# Tuning a minibinder against a DUF2513 domain-containing protein

The target is a DUF2513 domain-containing protein from Alphaproteobacteria.

Target sequence: MTTPLIRDMDLIRELMLKIEGGERTFNVLSSDVAAAIGVPTEGAQTHEEAEKLRYHLDLLVKGGFIEVTDYLGGVTEVEAITWEGHDFLDSIRDPVVWAKTKDGIKSAGGFTFDLLKALAKGFIKKQVEERTGIAL

Starting binder: SSKEMIEINSKAMAKYLAKKKIKEEYGDDADDVEILDIEELDIIKGKYGATVIFNAVYKVNGKIYTAEFEFYRR

Folding the sequences together gives this model.
């Protein structure tokens, strides 16, 4: 059985927040691969979970948000968050803005990082205008 | 530590892949393939990733050999 190659918007946000918060080492081994190579499997993820994690880390790398080193044996270490990655974090950090942005993405029928940032910018601008009374 | 996990996992995967390559080379003649020791010798970084070179001491069909194995990583 193959893992679906679909984007999980909440996982994308979660990973970036974890990395910003200091989590730099991600183990993408599944329990079956860990057992096959003879390494500890404590709290090890399923094959599907491991592939999903690997896929989303790769999306962040290819999207230009983070830089990583992939080590033999299934460990990915984050070396940096890029400028674009920080801009993305600013767009997705507020949970109220995030919820509205997700709803907007669903309504548009598709996902790109550019669309996500544009929607988040709009909702952030509206929120600031409501709080300050200043038209932006 | 993350450094310890990287080293443990890297050696374990290298052993697994080396054993697999040895079994493929010997085919049906392979018996008791065992990796006795494995150590990282070098990392050769290229444009798109790295080649990691391991030296392995292994036993197959009652005889002990030493060879270098290369594995690619990003």
């Amino acid at each position: 059985m193959t893992t679906p190659l679909i984007r999980d918007m909440d996982l994308i946000r979660e990973l970036m927040l974890k990395i910003e918060g200091g989590e730099r080492t991600f183990n993408v081994l599944s329990s079956d691969v860990a057992a096959a190579i003879g390494v500890p499997t404590e709290g090890a993820q399923t094959h599907e979970e491991a592939e999903k994690l690997r896929y989303h880390l790769d999306l962040l790398v290819k999207g230009g948000f983070i830089e990583v080193t992939d080590y033999l044996g299934g460990v990915t270490e984050v070396e940096a968050i890029t400028w674009e990655g920080h801009d993305f974090l600013d767009s997705i950090r507020d949970p109220v803005v995030w919820a509205k942005t997700k709803d907007g993405i669903k309504s548009a029928g598709g996902f790109t990082f550019d669309l996500l940032k544009a929607l988040a910018k709009g909702f952030i601008k509206k929120q600031v205008e409501e709080r300050t009374g200043i038209a932006l | 530590s993350s450094k310890e996990m990287i080293e443990i996992n890297s050696k374990a995967m290298a052993k697994y892949l080396a054993k697999k390559k040895i079994k493929e080379e010997y085919g049906d003649d392979a018996d008791d393939v065992e990796i006795l020791d494995i150590e990282e010798l070098d990392i050769i970084k290229g444009k798109y990733g790295a080649t990691v070179i391991f030296n392995a001491v292994y036993k197959v069909n009652g005889k002990i050999y030493t060879a270098e194995f290369e594995f690619y990583r990003r």

All structures and outcomes here are computed predictions, and none has been tested at the bench.

## Round 1: N9S and F71W

In the starting design, our first reference, binder Asn9 hydrogen-bonds to the backbone of target Gly73 and touches Val75, while binder Phe71 rests on target Leu72. Predicted binding is essentially unchanged, so the reference stays. Ser9 keeps only a contact with Gly73, and Trp71 makes no lasting contact. The contacts don't explain why these losses cost so little.

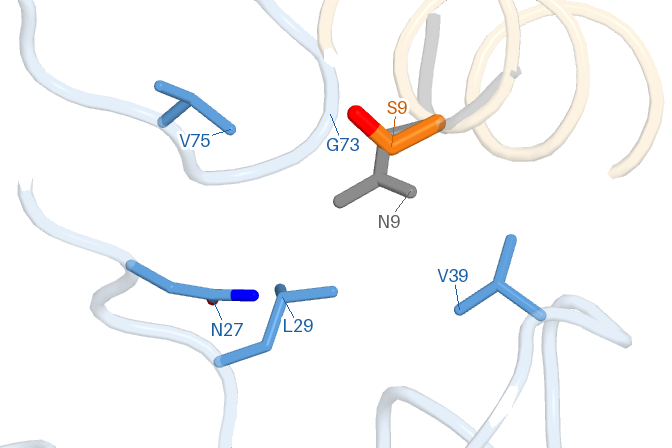
N9S near target Gly73 and Val75, with the old side chain gray, the new one orange and target residues blue. In every panel, a dashed line is a polar contact in that particular model; some don't hold up in repeat predictions, and the text doesn't count them.

## Round 2: S10I and R74Q

Binder Ser10 grazes target Leu72 and Gly73, and binder Arg74 forms salt bridges with target Asp58 and Asp70. Predicted binding is greatly reduced, and the pair is dropped. The variant cannot be placed reliably on the target. Lost charge pairing or crowding by isoleucine could be responsible, but there are no dependable contacts to check.

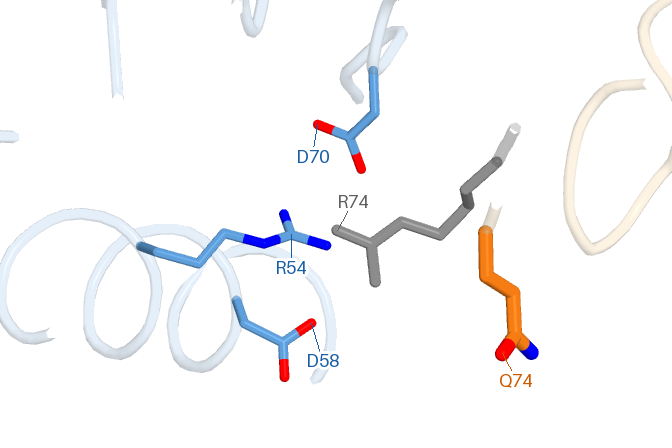
R74Q, overlaid on the reference pose, with target Arg54, Asp58 and Asp70.

## Round 3: N9Q and A50S

Binder Asn9 lies against target Gly73 and Val75, while Ala50, on the binder's second strand, has no stable contact. This pair is expected to enhance affinity and becomes the reference.

Gln9 keeps the hydrogen bond to the Gly73 backbone, adds one to target Asn27 and reaches Leu29. Ser50 bonds to the backbone of target Asp70. Elsewhere, binder Leu17, Ile43 and Lys45 pick up target Leu72, Tyr71 and Thr69, respectively. Glutamine's extra reach and serine's hydroxyl could both help, and this round cannot separate them.

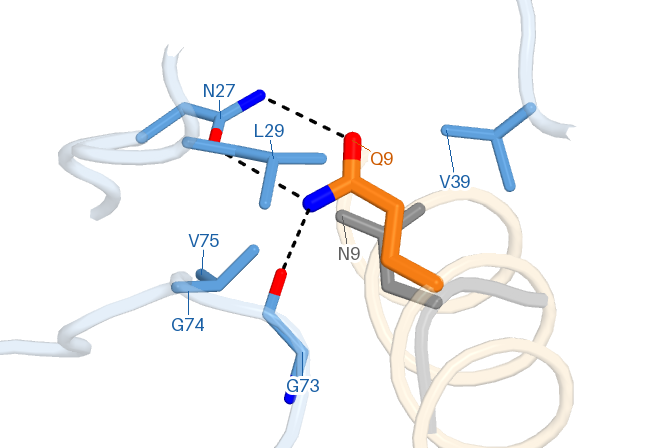
N9Q among target Asn27, Leu29 and Gly73.

## Round 4: F71L

Phe71, on the binder's third strand, packs against target Leu72. With leucine there, predicted binding is reduced, so phenylalanine stays. Leu71 hardly reaches Leu72, binder Leu17 loses it too, and Ser50 gives up its hydrogen bond. An aromatic ring may help support this hydrophobic cluster, which would fit the tolerance of tryptophan in round 1.

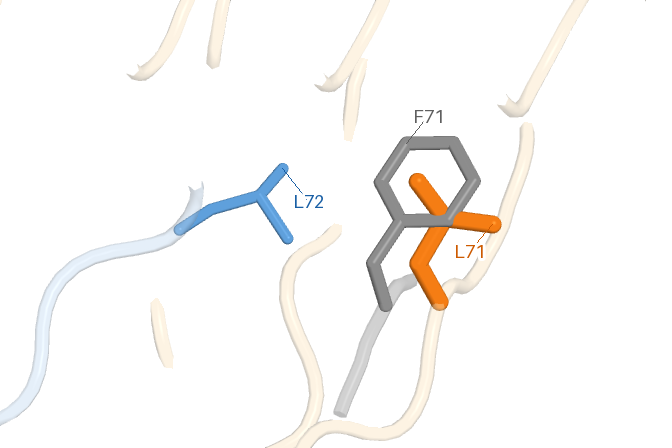
F71L beside target Leu72.

## Round 5: F54L and R74E

Binder Phe54 also touches target Leu72, and in this reference binder Arg74 sits near the similarly charged target Arg54. The substitutions leave predicted binding about unchanged and are not kept. Leu54 and Glu74 only brush those partners. Relief of charge repulsion may offset the thinner packing. Evidently a positive charge at binder position 74 is not always needed.

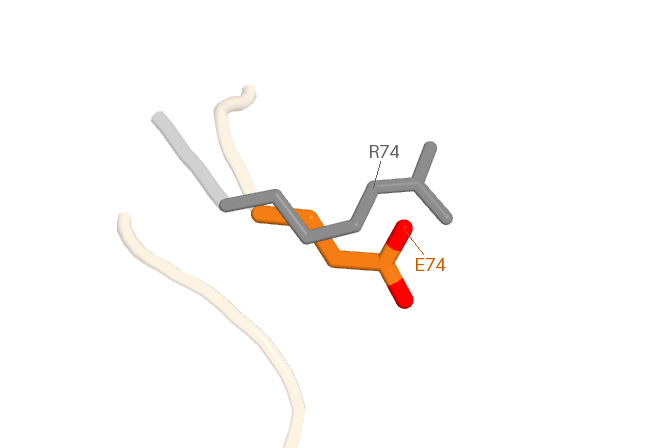
R74E, with the old binder overlaid on the new pose and no target residue near enough to draw.

## Round 6: Q9T and S10F

Binder Gln9 bridges target Asn27 and Gly73, while Ser10 skims target Tyr71, Leu72 and Gly73. The pair is expected to reduce affinity and is set aside. Phe10 gains packing on Leu72, but Thr9 makes neither of glutamine's hydrogen bonds, and binder Ser50 leaves target Asp70. Threonine is probably too short to span the gap, though the ring's bulk may also contribute.

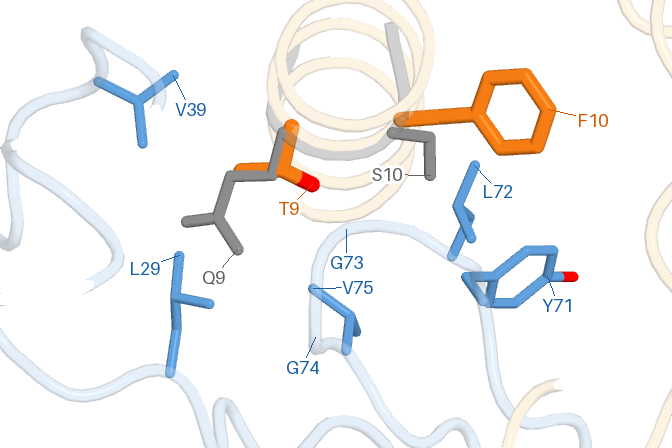
Q9T and S10F near target Leu29, Leu72 and Gly73.

## Round 7: K45L and R73L

Binder Lys45 touches target Thr69. Binder Arg73 forms a salt bridge with target Asp70 and a hydrogen bond with Thr76. Predicted binding is about the same, and the reference holds. Leu45 scarcely meets Thr69, while Leu73 lies across Asp70, Tyr71 and Leu72. Nonpolar packing may be able to stand in for arginine's polar bonds here.

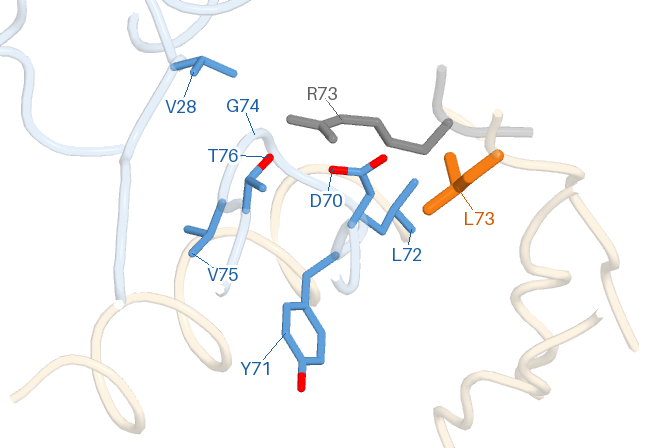
R73L with target Asp70, Tyr71, Leu72 and Thr76.

## Round 8: I6M and Y16V

On the binder's first helix, Ile6 packs against target Tyr71 and Val75, and Tyr16 against the target's helical Ala36 and Ile37. Here predicted binding is reduced, and neither substitution carries forward. Met6 keeps both partners, while Val16 retains only Ile37. The smaller valine may cover too little surface, or flexible methionine may fit less snugly than isoleucine.

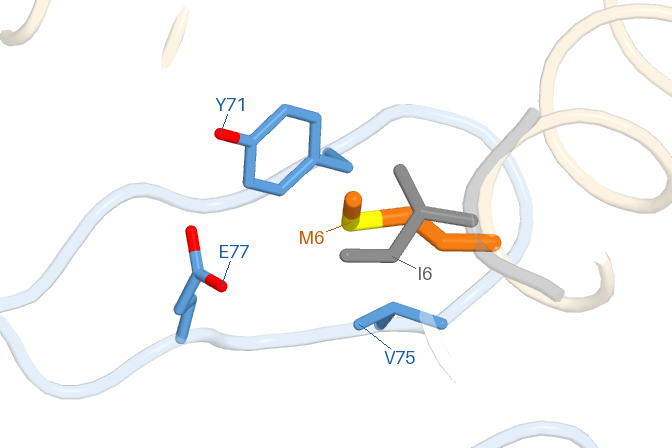
I6M next to target Tyr71, Val75 and Glu77.

## Round 9: V52A

Val52, on the binder's second strand, contacts target Leu72. Predicted binding is improved, and Ala52 joins the reference. Alanine still touches Leu72, so the contacts alone don't explain the gain. One possibility is that the smaller side chain lets Leu72 settle more comfortably among the binder's hydrophobic residues.

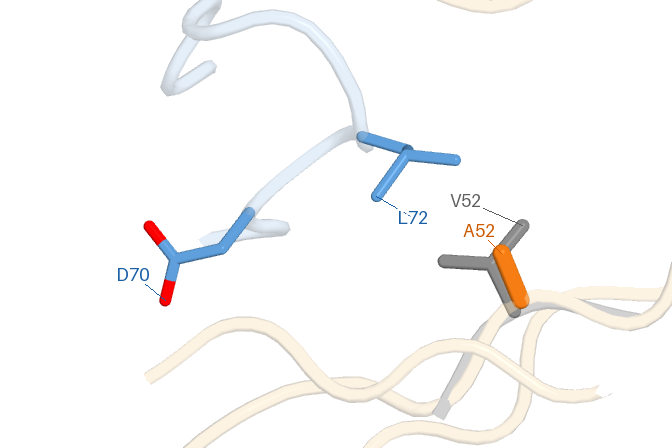
V52A near target Asp70 and Leu72.

## Round 10: M5L and R73I

Binder Met5 packs on target Asn27 and Val75. Binder Arg73 pairs with target Asp70 and hydrogen-bonds to Thr76 and the backbones of Tyr71 and Val75. Together the substitutions are expected to enhance affinity, giving a new reference.

Leu5 keeps methionine's partners, and Ile73 lies against Asp70, Tyr71 and Leu72. Binder Lys45 gains a hydrogen bond to target Thr69, while Ser50 leaves Asp70 and Ser10 trades a hydrogen bond to Leu72 for packing. Branched isoleucine suits a strand and may cover this patch well, but Leu5 could share the credit.

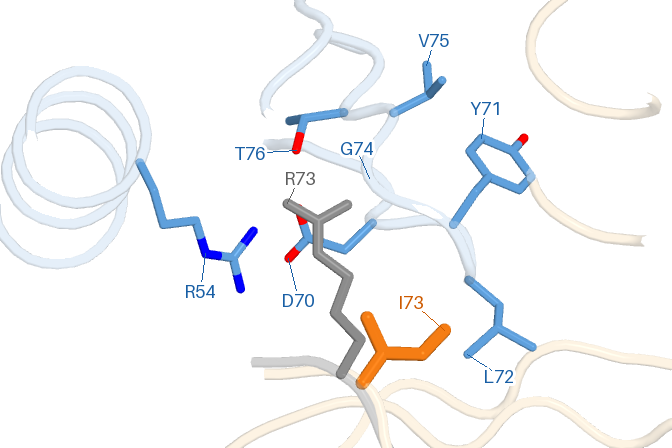
R73I with target Asp70, Tyr71, Leu72 and Thr76.

## Round 11: Q9F and K45V

Binder Gln9 hydrogen-bonds to target Asn27 and Gly73, and binder Lys45 to target Thr69 and the Val68 backbone. Predicted binding is sharply reduced, so both residues stay. Phe9 spreads over target Leu29, Val39, Pro40, Gly73 and Val75, while Val45 makes only glancing contact with Thr69. Neither side chain can hydrogen-bond, and the added nonpolar contact apparently fails to compensate.

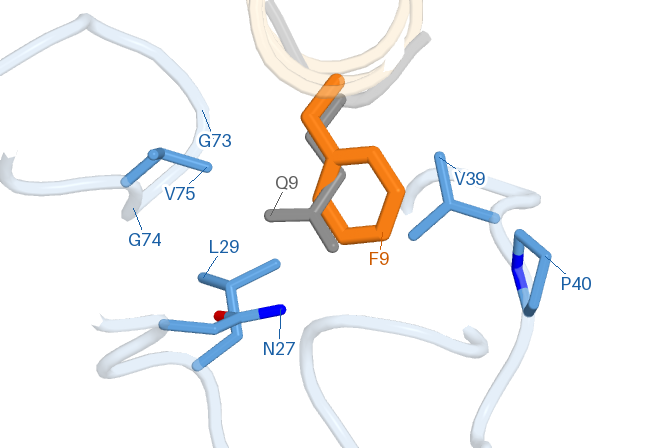
Q9F among target Asn27, Leu29, Val39, Pro40 and Gly73.

## Round 12: Q9W

This substitution changes only binder Gln9, with its links to target Asn27, Leu29 and Gly73. It is expected to reduce affinity and is not kept. Trp9 also reaches target Ala34 and Val39, but both hydrogen bonds vanish, and binder Leu5 and Ser10 lose target Asn27 and Leu72, respectively. The site seems to favor a slender polar side chain over a large ring that disturbs its neighbors.

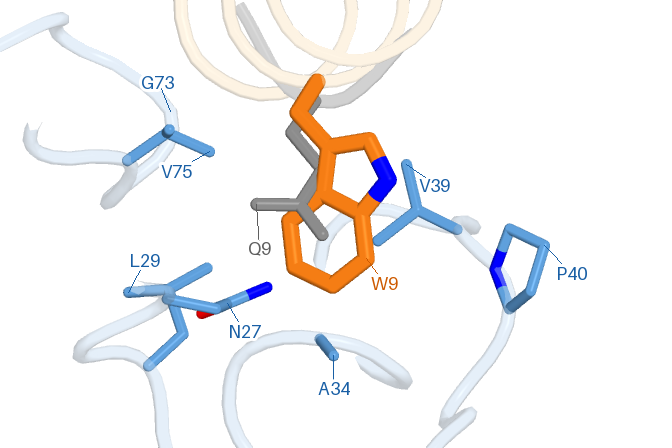
Q9W with target Asn27, Leu29, Ala34, Val39 and Gly73.

## Round 13: I6F and S10L

Binder Ile6 touches target Tyr71, Val75 and Glu77, and Ser10, a helical turn away, touches target Leu72. The result is a large reduction in predicted binding, and the reference stands. Phe6 loses Glu77, while Leu10 stays on Leu72. Binder Ser2 and Leu5 both lose their target contacts, suggesting that the added bulk lifts the start of the helix.

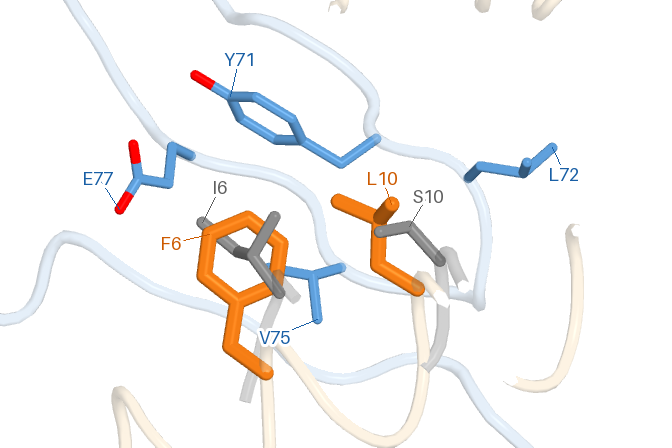
I6F and S10L against target Tyr71, Leu72, Val75 and Glu77.

## Round 14: M13G and R74H

Binder Met13 spans target Ile37, Leu72 and Gly73. Binder Arg74 forms a salt bridge with target Asp58, close to the positive Arg54 and Lys62. Predicted binding is reduced, and the pair is discarded. Both new residues make only faint contact. Glycine removes hydrophobic packing and tends to destabilize helices, making it the likelier cause given that Glu74 was tolerated, though histidine's share is unknown.

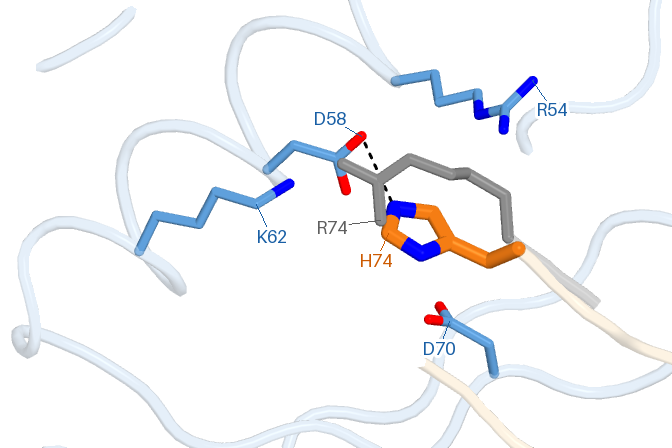
R74H near target Arg54, Asp58, Lys62 and Asp70.

## Round 15: I6V and I73D

Binder Ile6 contacts target Tyr71, Val75 and Glu77, while binder Ile73 covers target Asp70, Tyr71 and Leu72. These substitutions are expected to reduce affinity, so both isoleucines remain. Val6 no longer reaches Glu77, and Asp73 is nearly out of contact. Aspartate probably suits this spot poorly, offering little nonpolar surface and placing a negative charge near Asp70. The shorter valine may add to the loss.

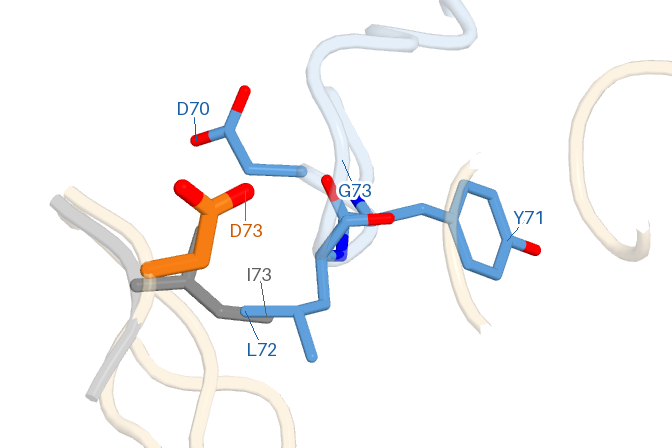
I73D beside target Asp70, Tyr71, Leu72 and Gly73.

## Round 16: A14R

Ala14, on the binder's first helix, sits at the fringe of target Leu72. Arginine reduces predicted binding and is not adopted. It makes little contact itself, yet binder Ser10, Phe54 and Phe71 all lose their packing on Leu72. A long, charged side chain probably disrupts the hydrophobic pocket around that leucine.

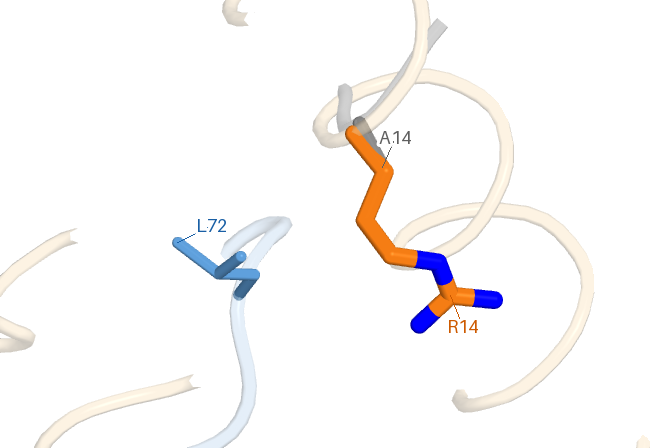
A14R near target Leu72.

## Round 17: S2L and I6W

Binder Ser2 rests on target Thr25, and Ile6 on target Tyr71, Val75 and Glu77. Predicted binding is strongly reduced, leaving the reference in place. Leu2 just grazes Thr25, and Trp6 keeps only Tyr71. Binder Gln9 and Ser10 also lose packing on target Gly73 and Leu72, respectively. As in round 13, a ring at position 6 may unseat the helix, although it is never tested alone.

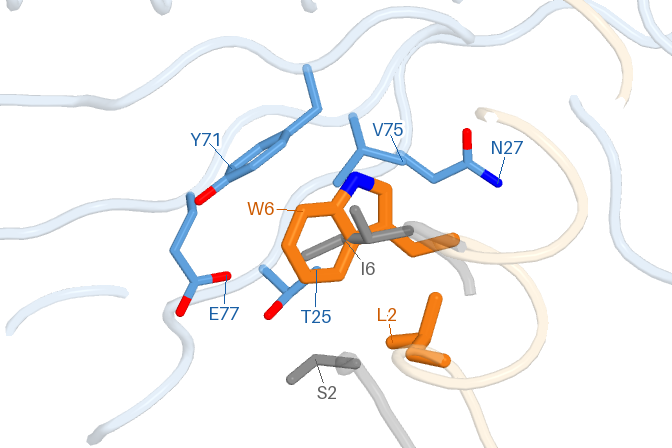
I6W and S2L with target Thr25, Tyr71, Val75 and Glu77.

## The resulting design

The best design comes from round 10 and carries M5L, N9Q, A50S, V52A and R73I. Its predicted binding is much improved over the start, and its interface is modelled with confidence.

Final binder: SSKELIEIQSKAMAKYLAKKKIKEEYGDDADDVEILDIEELDIIKGKYGSTAIFNAVYKVNGKIYTAEFEFYIR

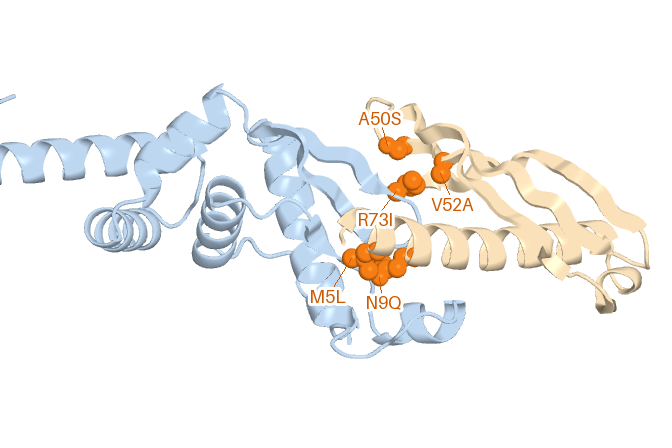
The final complex, with the target pale blue, the binder pale orange and the side chains that differ from the start as orange spheres.

## What this target wants from a binder

The predictions favor a hydrophobic pocket around target Leu72, built from binder Met13, Leu17, Phe54, Phe71 and Ile73. Small residues suit its edges: alanine at 52 improves predicted binding, while arginine for Ala14 reduces it. Position 71 does better with phenylalanine than leucine, and the best design uses branched, nonpolar isoleucine at 73.

Along the binder's helix, the predictions favor aliphatic Leu5 and Ile6 against target Val75, a small Ser10, and Tyr16 on target Ile37. Position 9 does best with glutamine, which can hydrogen-bond to both target Asn27 and the Gly73 backbone. On the binder's sheet, Ile43 packs on target Tyr71, and Lys45 supplies polar contacts to Val68 and Thr69. Arg74 pairs with target Asp58 but appears replaceable in some settings.

The predictions argue against aromatic rings at binder positions 6 and 9, larger nonpolar residues at 10, glycine at 13 and aspartate at 73. Of these, only tryptophan at 9 is tested alone, so the other warnings are less certain.